Mutating a minibinder against a YlbF family regulator

The target is a YlbF family regulator from Tepidibacter, possibly a single domain of it.

Target sequence: MNNKTKELVEFICDTDEFMNLKNAKRNIDKNKNLKKQVDDFKKRQLKMQKSKLSKEQLNSEMMRLNNDFKALHEIPQVTEFFQSTKEFNNMMFNLFKEINILLDSKLNSKK

Starting binder sequence: SLAGLFGIATPEERRELLRALERVPPDDFASAFEIVRRFRGRGVSEEAVSEAARQLKDPRVRQMALFALDLYIFLQ

Predicted starting complex, target first:
Amino acid sequence: MNNKTKELVEFICDTDEFMNLKNAKRNIDKNKNLKKQVDDFKKRQLKMQKSKLSKEQLNSEMMRLNNDFKALHEIPQVTEFFQSTKEFNNMMFNLFKEINILLDSKLNSKK
Amino acid sequence: SLAGLFGIATPEERRELLRALERVPPDDFASAFEIVRRFRGRGVSEEAVSEAARQLKDPRVRQMALFALDLYIFLQ
């Protein structure tokens, strides 16, 4: 089990999807100003989620977050990070879907 | 079935999700995000959430739900 899990992780880490995600994350992280912008955006969302804001205040903050998110998304490093994340998540979803199909087949066997 | 374990939404889950999003007023972003977070936390795939959001007839609620999904993905 442990060796097979390590082999699977090594396979995932060698995919273009993982390499692209890793590189996109590095490109954000090495730009201190950009990293601060992304981190501040995430912190504001977390603070908003934990706050006891009225519905009106929360909707106003969500509209502000939408505008800020659209602006961040125009920065090439952030666009690449978002795209790489979606591609990696899709690959992982398809992997888990295949595992589910194979396991369902085994569980439904009448032997 | 192992479908729920891997995020494969059943027809019932798809209907539940669509009904939940349809009830959100167009100015209630917090409720839309909470619905997305709840279903994603139950393991419903982002493809199923996106598909449900695209079926919403009110374009303001549709945009709000799709934004909530994109925000959820970005914050992971």

All the structures described here, and every gain, loss or lack of change, are computational estimates rather than measurements.

1. What does Phe29→Trp do to the starting binder, where Phe29, in the second helix, lies against the target's Met62 and Met63 and hydrogen-bonds through its backbone to Asn59? Predicted affinity rises sharply, and this mutant becomes the template. Trp29 keeps those contacts and also packs against Asn59 and Asn66, while binder Phe33 reaches the target's Met48 and Gln49. The larger ring probably covers more of the greasy methionine surface.

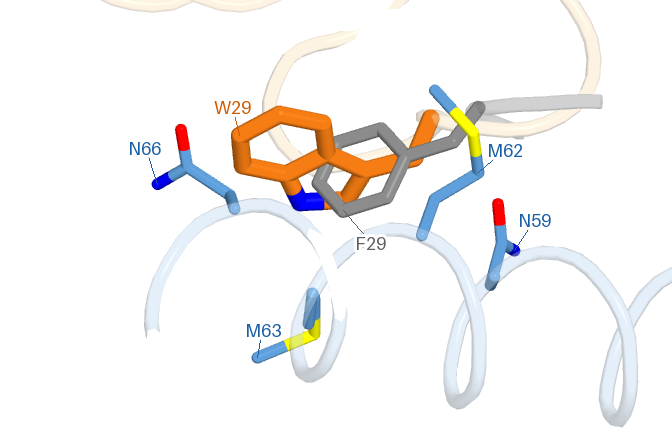
Phe29→Trp beside Asn59, Met62, Met63 and Asn66, with the old side chain in gray, the new one in orange and target residues in blue. Dashes in these pictures mark polar contacts in a single prediction; the text counts only contacts that most of the models share.

2. Ile73, in the binder's fourth helix, touches the target's Phe82 and Lys86. How does Ile73→Leu fare? The mutant is expected to be a weaker binder. Leu73 keeps Lys86 and makes a backbone hydrogen bond to Asn89, but leaves Phe82, and binder Glu46 loses its own bond to Asn89. The two side chains are equally large, so shape seems to matter here.

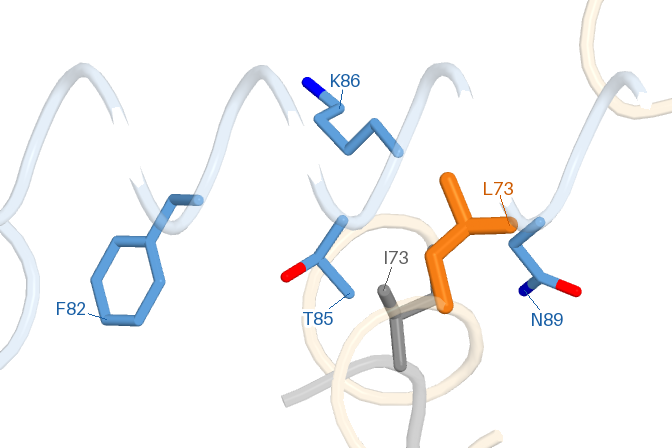
Ile73→Leu with the target's Phe82, Thr85, Lys86 and Asn89.

3. Does Ala3→Gly matter, given that this binder loop residue hydrogen-bonds through its backbone to the target's Asn100? It is predicted to be harmless but no help, so the template keeps alanine. Gly3 makes the same bond, which needs no side chain.

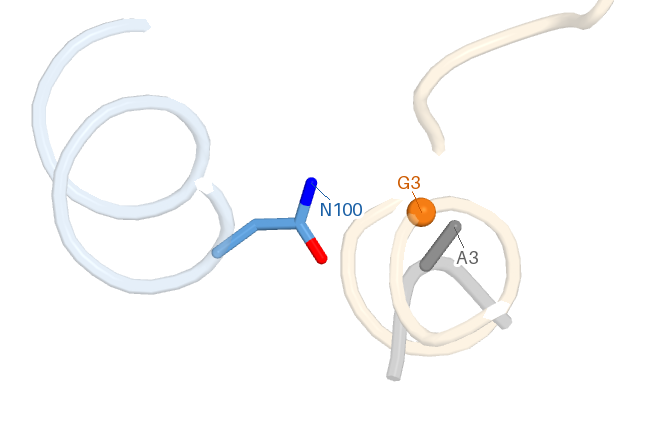
Ala3→Gly with the target's Asn100.

4. In the same loop, Leu2 rests on the target's Leu103 and Leu107. What follows from Leu2→Phe? There is a predicted gain, and the mutant becomes the template. Phe2 keeps both leucines and adds a backbone hydrogen bond to Asn100. Elsewhere, binder Gln76 gains a bond to the target's Asn89 and binder Ser31 loses one to Lys55. A broader ring may suit the leucine patch, though these distant shifts blur the cause.

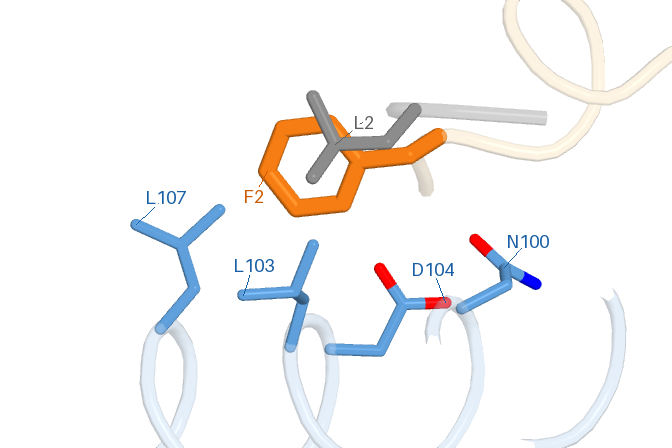
Leu2→Phe with the target's Asn100, Leu103, Asp104 and Leu107.

5. What happens when Trp29→Phe is combined with Phe67→Asp? Trp29 covers the target's Asn59, Met62, Met63 and Asn66, and Phe67, in the fourth helix, touches Met62, Leu65, Asn66 and Phe69. The mutant is predicted to bind far better, and the template takes both mutations. Phe29 packs on Met62 and Asn66 and keeps the backbone bond to Asn59, while Asp67 trades hydrophobic packing for a salt bridge with Lys70. The charge pairing may help, as may relief of crowding between two bulky rings near Met62, but neither mutation can be credited alone.

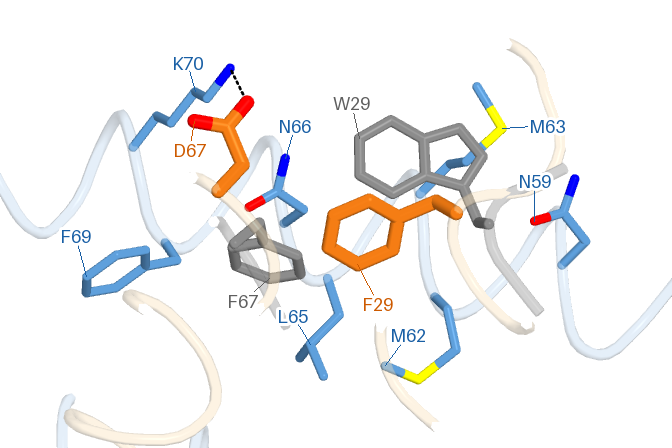
Trp29→Phe and Phe67→Asp with the target's Asn59, Met62, Met63, Leu65, Asn66, Phe69 and Lys70.

6. Binder Phe29 now sits on the target's Met62 and Asn66, and Glu46, in the third helix, hydrogen-bonds to Asn89. How do Phe29→Tyr and Glu46→Ser fare together? The result is a large predicted loss. Tyr29 shifts from Met62 to Met63, and Ser46 has no lasting contact with the target. A hydroxyl on a nonpolar patch, the missing bond to Asn89, or both could be responsible.

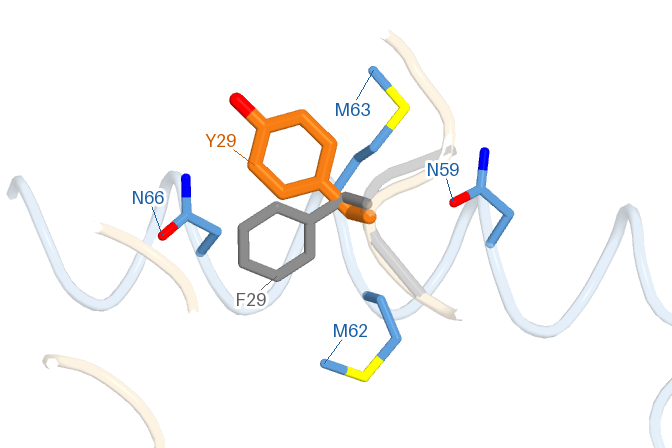
Phe29→Tyr with the target's Asn59, Met62, Met63 and Asn66.

7. What does Phe29→Lys do, replacing the ring on the target's Met62 and Asn66 with a flexible, positive chain? Predicted affinity falls steeply. Lys29 keeps only the backbone bond to Asn59, and the salt bridge from binder Asp67 to target Lys70 disappears. A charged group is probably a poor partner for methionine.

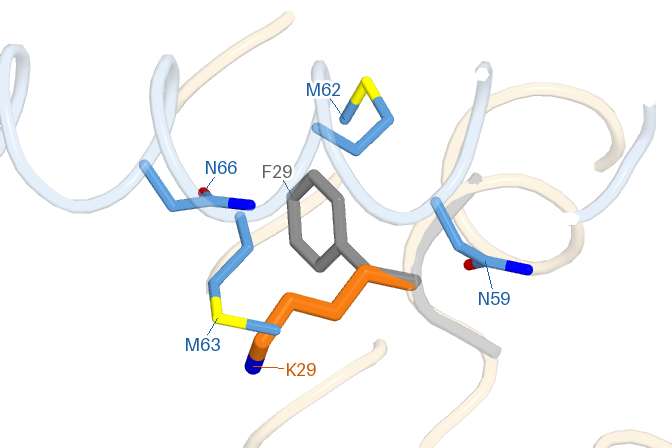
Phe29→Lys with the target's Asn59, Met62, Met63 and Asn66.

8. And Phe29→Glu, which puts a negative charge in place of that same ring on Met62 and Asn66? This mutant is expected to be a much weaker binder. Glu29 touches the target's Met63 and hydrogen-bonds to its backbone and to Asn66, but leaves Met62. New polar bonds apparently cannot repay the lost nonpolar packing.

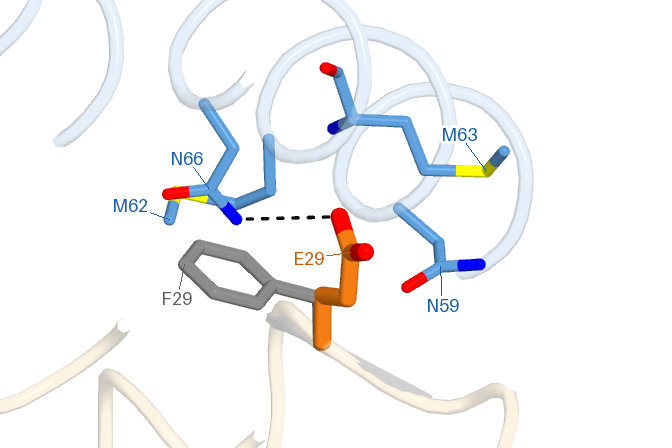
Phe29→Glu with the target's Asn59, Met62, Met63 and Asn66.

9. Phe6, in the binder's opening loop, nestles against the target's Phe96, Ile99, Asn100 and Leu103. What is the effect of Phe6→Tyr? Predicted affinity holds steady, and the template stays. Tyr6 has the same partners, suggesting that the ring does the work and the hydroxyl is merely tolerated.

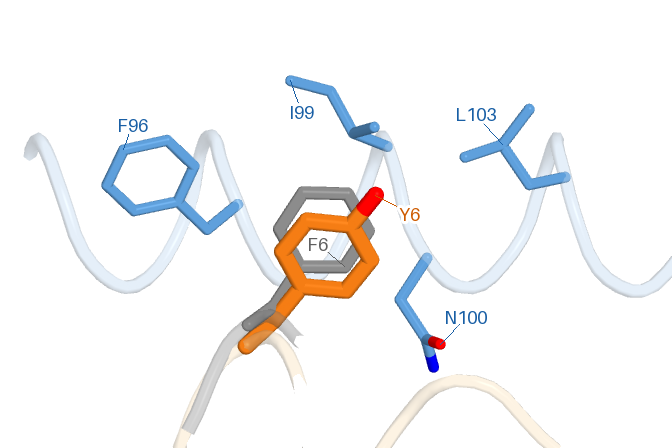
Phe6→Tyr with the target's Phe96, Ile99, Asn100 and Leu103.

10. How does Asp28→Leu affect a binder loop position that only grazes the target's Lys55 and Asn59? The mutation is predicted to be neutral and is not kept. Leu28 just brushes Asn59, so it probably finds too little surface to bury.

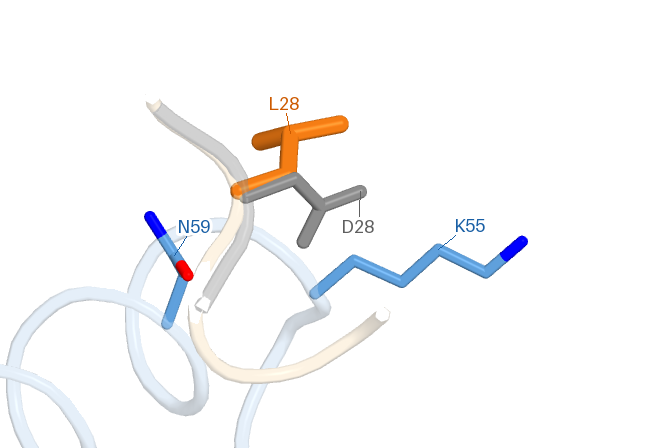
Asp28→Leu with the target's Lys55 and Asn59.

11. What comes of Phe29→Met, which offers the target's Met62 and Asn66 a nonpolar chain in place of a ring? The mutant is predicted to bind worse, though the drop is smaller than with lysine or glutamate. Met29 keeps both partners and adds Met63, while binder Leu71 loses Asn66. Its greasiness likely helps, but a flexible chain may pack less firmly than a flat ring.

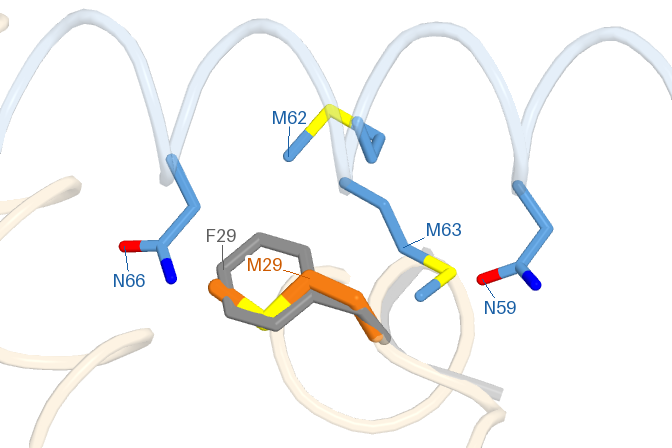
Phe29→Met with the target's Asn59, Met62, Met63 and Asn66.

12. Binder Asp27 makes a backbone hydrogen bond to the target's Asn59, and its loop neighbor Asp28 lightly touches Lys55 and Asn59. What do Asp27→Thr and Asp28→Tyr do together? Predicted affinity is essentially unchanged, and neither is carried forward. Thr27 preserves the backbone bond, and Tyr28 hydrogen-bonds to Glu56. Such a bond at the interface's edge may be worth little more than one to water.

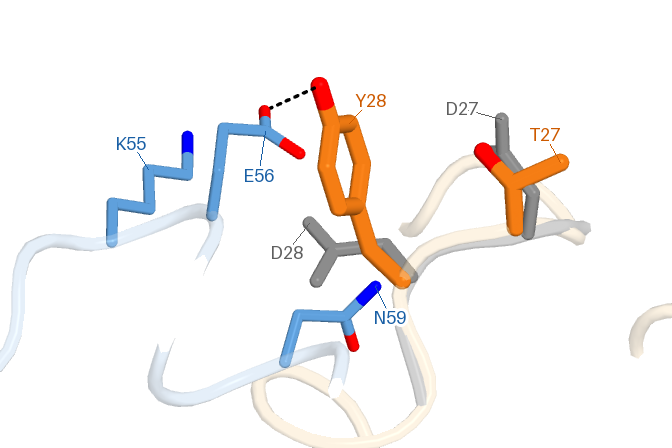
Asp27→Thr and Asp28→Tyr with the target's Lys55, Glu56 and Asn59.

13. What about Phe2→Leu with Leu21→Phe? Phe2 lies on the target's Leu103, Asp104 and Leu107 and bonds through its backbone to Asn100, whereas Leu21, in the first helix, has no stable target contact. The pair brings no predicted gain or loss, so the template stands. Leu2 retains only the leucines, and Phe21 stays clear of the target. The contacts do not explain why undoing an earlier gain costs nothing; the changed template or the second mutation could matter.

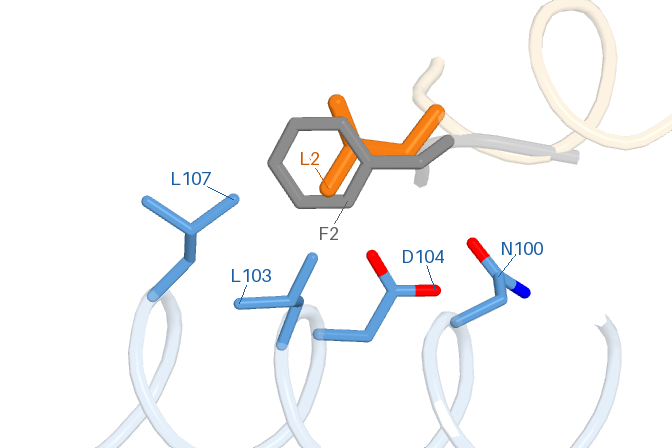
Phe2→Leu with the target's Asn100, Leu103, Asp104 and Leu107.

14. Near the end of the binder's fourth helix, Leu75 meets the target's Phe41, Lys42 and Gln45. Does Leu75→Val make a difference? It is predicted to be harmless, with no benefit, and is left out. Val75 gives up Lys42 but holds Phe41 and Gln45, so a smaller nonpolar group seems sufficient.

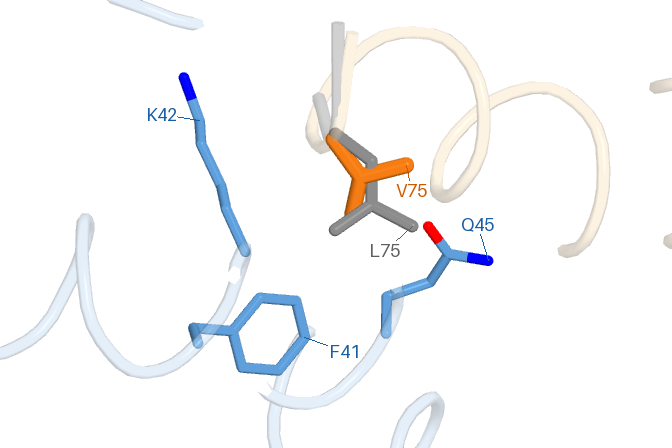
Leu75→Val with the target's Phe41, Lys42 and Gln45.

15. How does Ile73→Tyr change the binder's hold where isoleucine touches the target's Phe82 and Lys86? The mutation is predicted to be harmful. Tyr73 keeps both partners and adds packing and hydrogen bonds with Thr85 and Asn89, but binder Glu46 loses Asn89 and binder Phe74 loses Phe81. Leucine also broke that Glu46 bond, so isoleucine may fit best because it leaves its neighbors undisturbed.

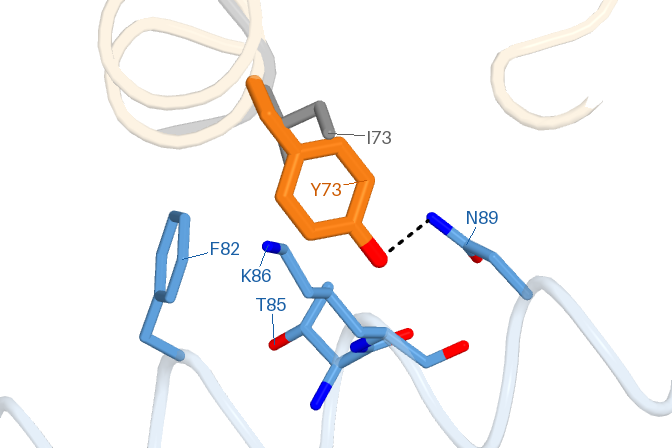
Ile73→Tyr with the target's Phe82, Thr85, Lys86 and Asn89.

16. Phe33, a helical turn beyond Phe29, also leans on the target's Met62. What does Phe33→Ile do? Predicted affinity falls. Ile33 still touches Met62, but binder Ala30 no longer does. The shorter, branched side chain may enclose the methionine less well.

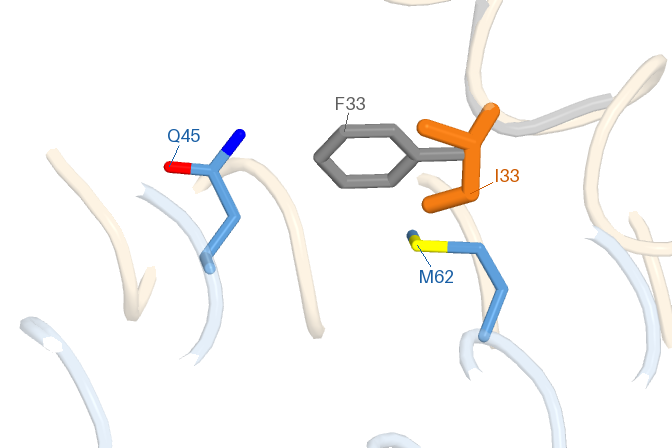
Phe33→Ile with the target's Gln45 and Met62.

17. At the binder's tip, Ser1 skims the target's Asn100 and Asp104, while Phe2 bonds to Asn100 and rests on Leu103, Asp104 and Leu107. How do Ser1→Arg and Phe2→Tyr fare? The mutant is expected to bind about as well as the template, which stays. Arg1 finds no lasting partner, even in Asp104, and Tyr2 keeps only the leucines. Covering those leucines may be the main job here.

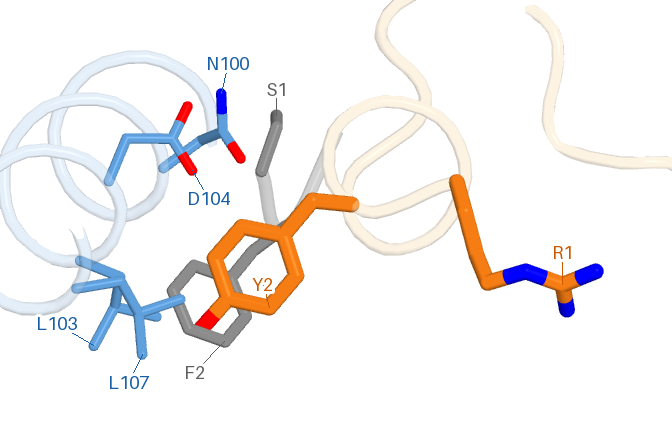
Ser1→Arg and Phe2→Tyr with the target's Asn100, Leu103, Asp104 and Leu107.

18. What results from Gly7→Lys with Phe29→Ser, when loop residue Gly7 hardly touches the target's Phe93 and Phe29 covers Met62 and Asn66? The mutant is predicted to bind far worse. Lys7 only grazes Phe93, Ser29 makes glancing contacts without the backbone bond to Asn59, and binder Phe2 loses Asn100, Leu103 and Asp104. Removing the ring fits the other losses at position 29, but Lys7 may also unsettle the opening loop.

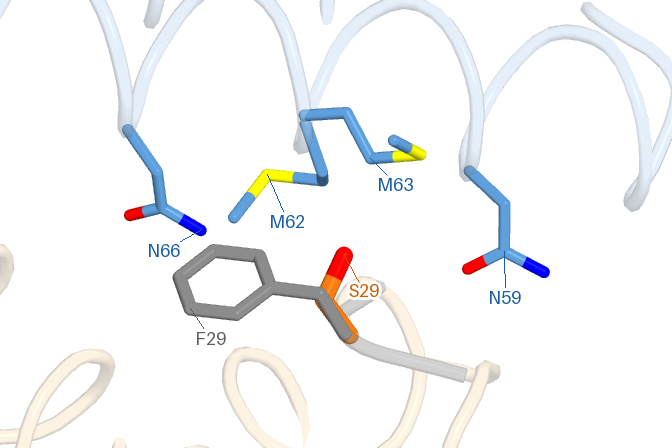
Phe29→Ser with the target's Asn59, Met62, Met63 and Asn66.

The best design overall is mutant 5, which differs from the start by Leu2→Phe and Phe67→Asp. It is predicted to bind far better than the start, with a confidently modelled interface.

Final binder sequence: SFAGLFGIATPEERRELLRALERVPPDDFASAFEIVRRFRGRGVSEEAVSEAARQLKDPRVRQMALDALDLYIFLQ

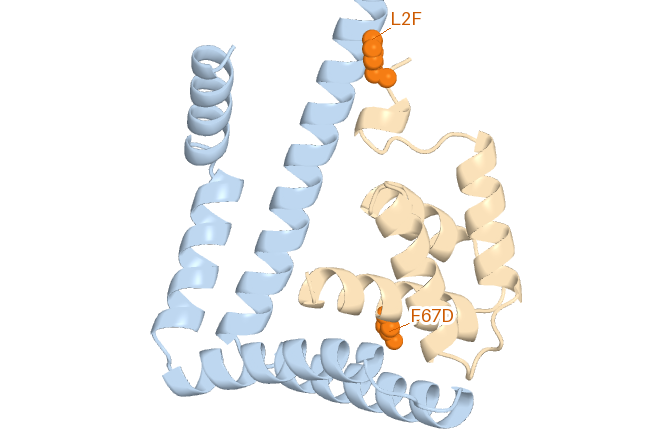
The final complex, with the target in pale blue, the binder in pale orange and side chains that differ from the start as orange spheres.

Against this target, the predictions favor nonpolar packing in three areas. Around the target's Met62, they favor rings at binder positions 29 and 33, with backbone bonds to Asn59 nearby. Tryptophan at 29 beat phenylalanine while Phe67 was present, but was not tried with Asp67, which pairs with the target's Lys70 in the best design. Along the fourth helix, binder Leu71, Ile73, Phe74 and Leu75 cover the target's Phe41, Phe69, Phe81 and Phe82; isoleucine is preferred at 73, valine suffices at 75, and 71 and 74 were never varied. In the opening loop, a ring at 6 and a large, mostly nonpolar residue at 2 cover the target's Phe96, Ile99, Leu103 and Leu107.

The predictions are largely indifferent to the substitutions tried at binder positions 1, 3, 27 and 28. They argue against charge at 29, against giving up the ring at 29 or 33, and against adding contacts at the expense of neighboring ones, such as the bond from binder Glu46 to the target's Asn89.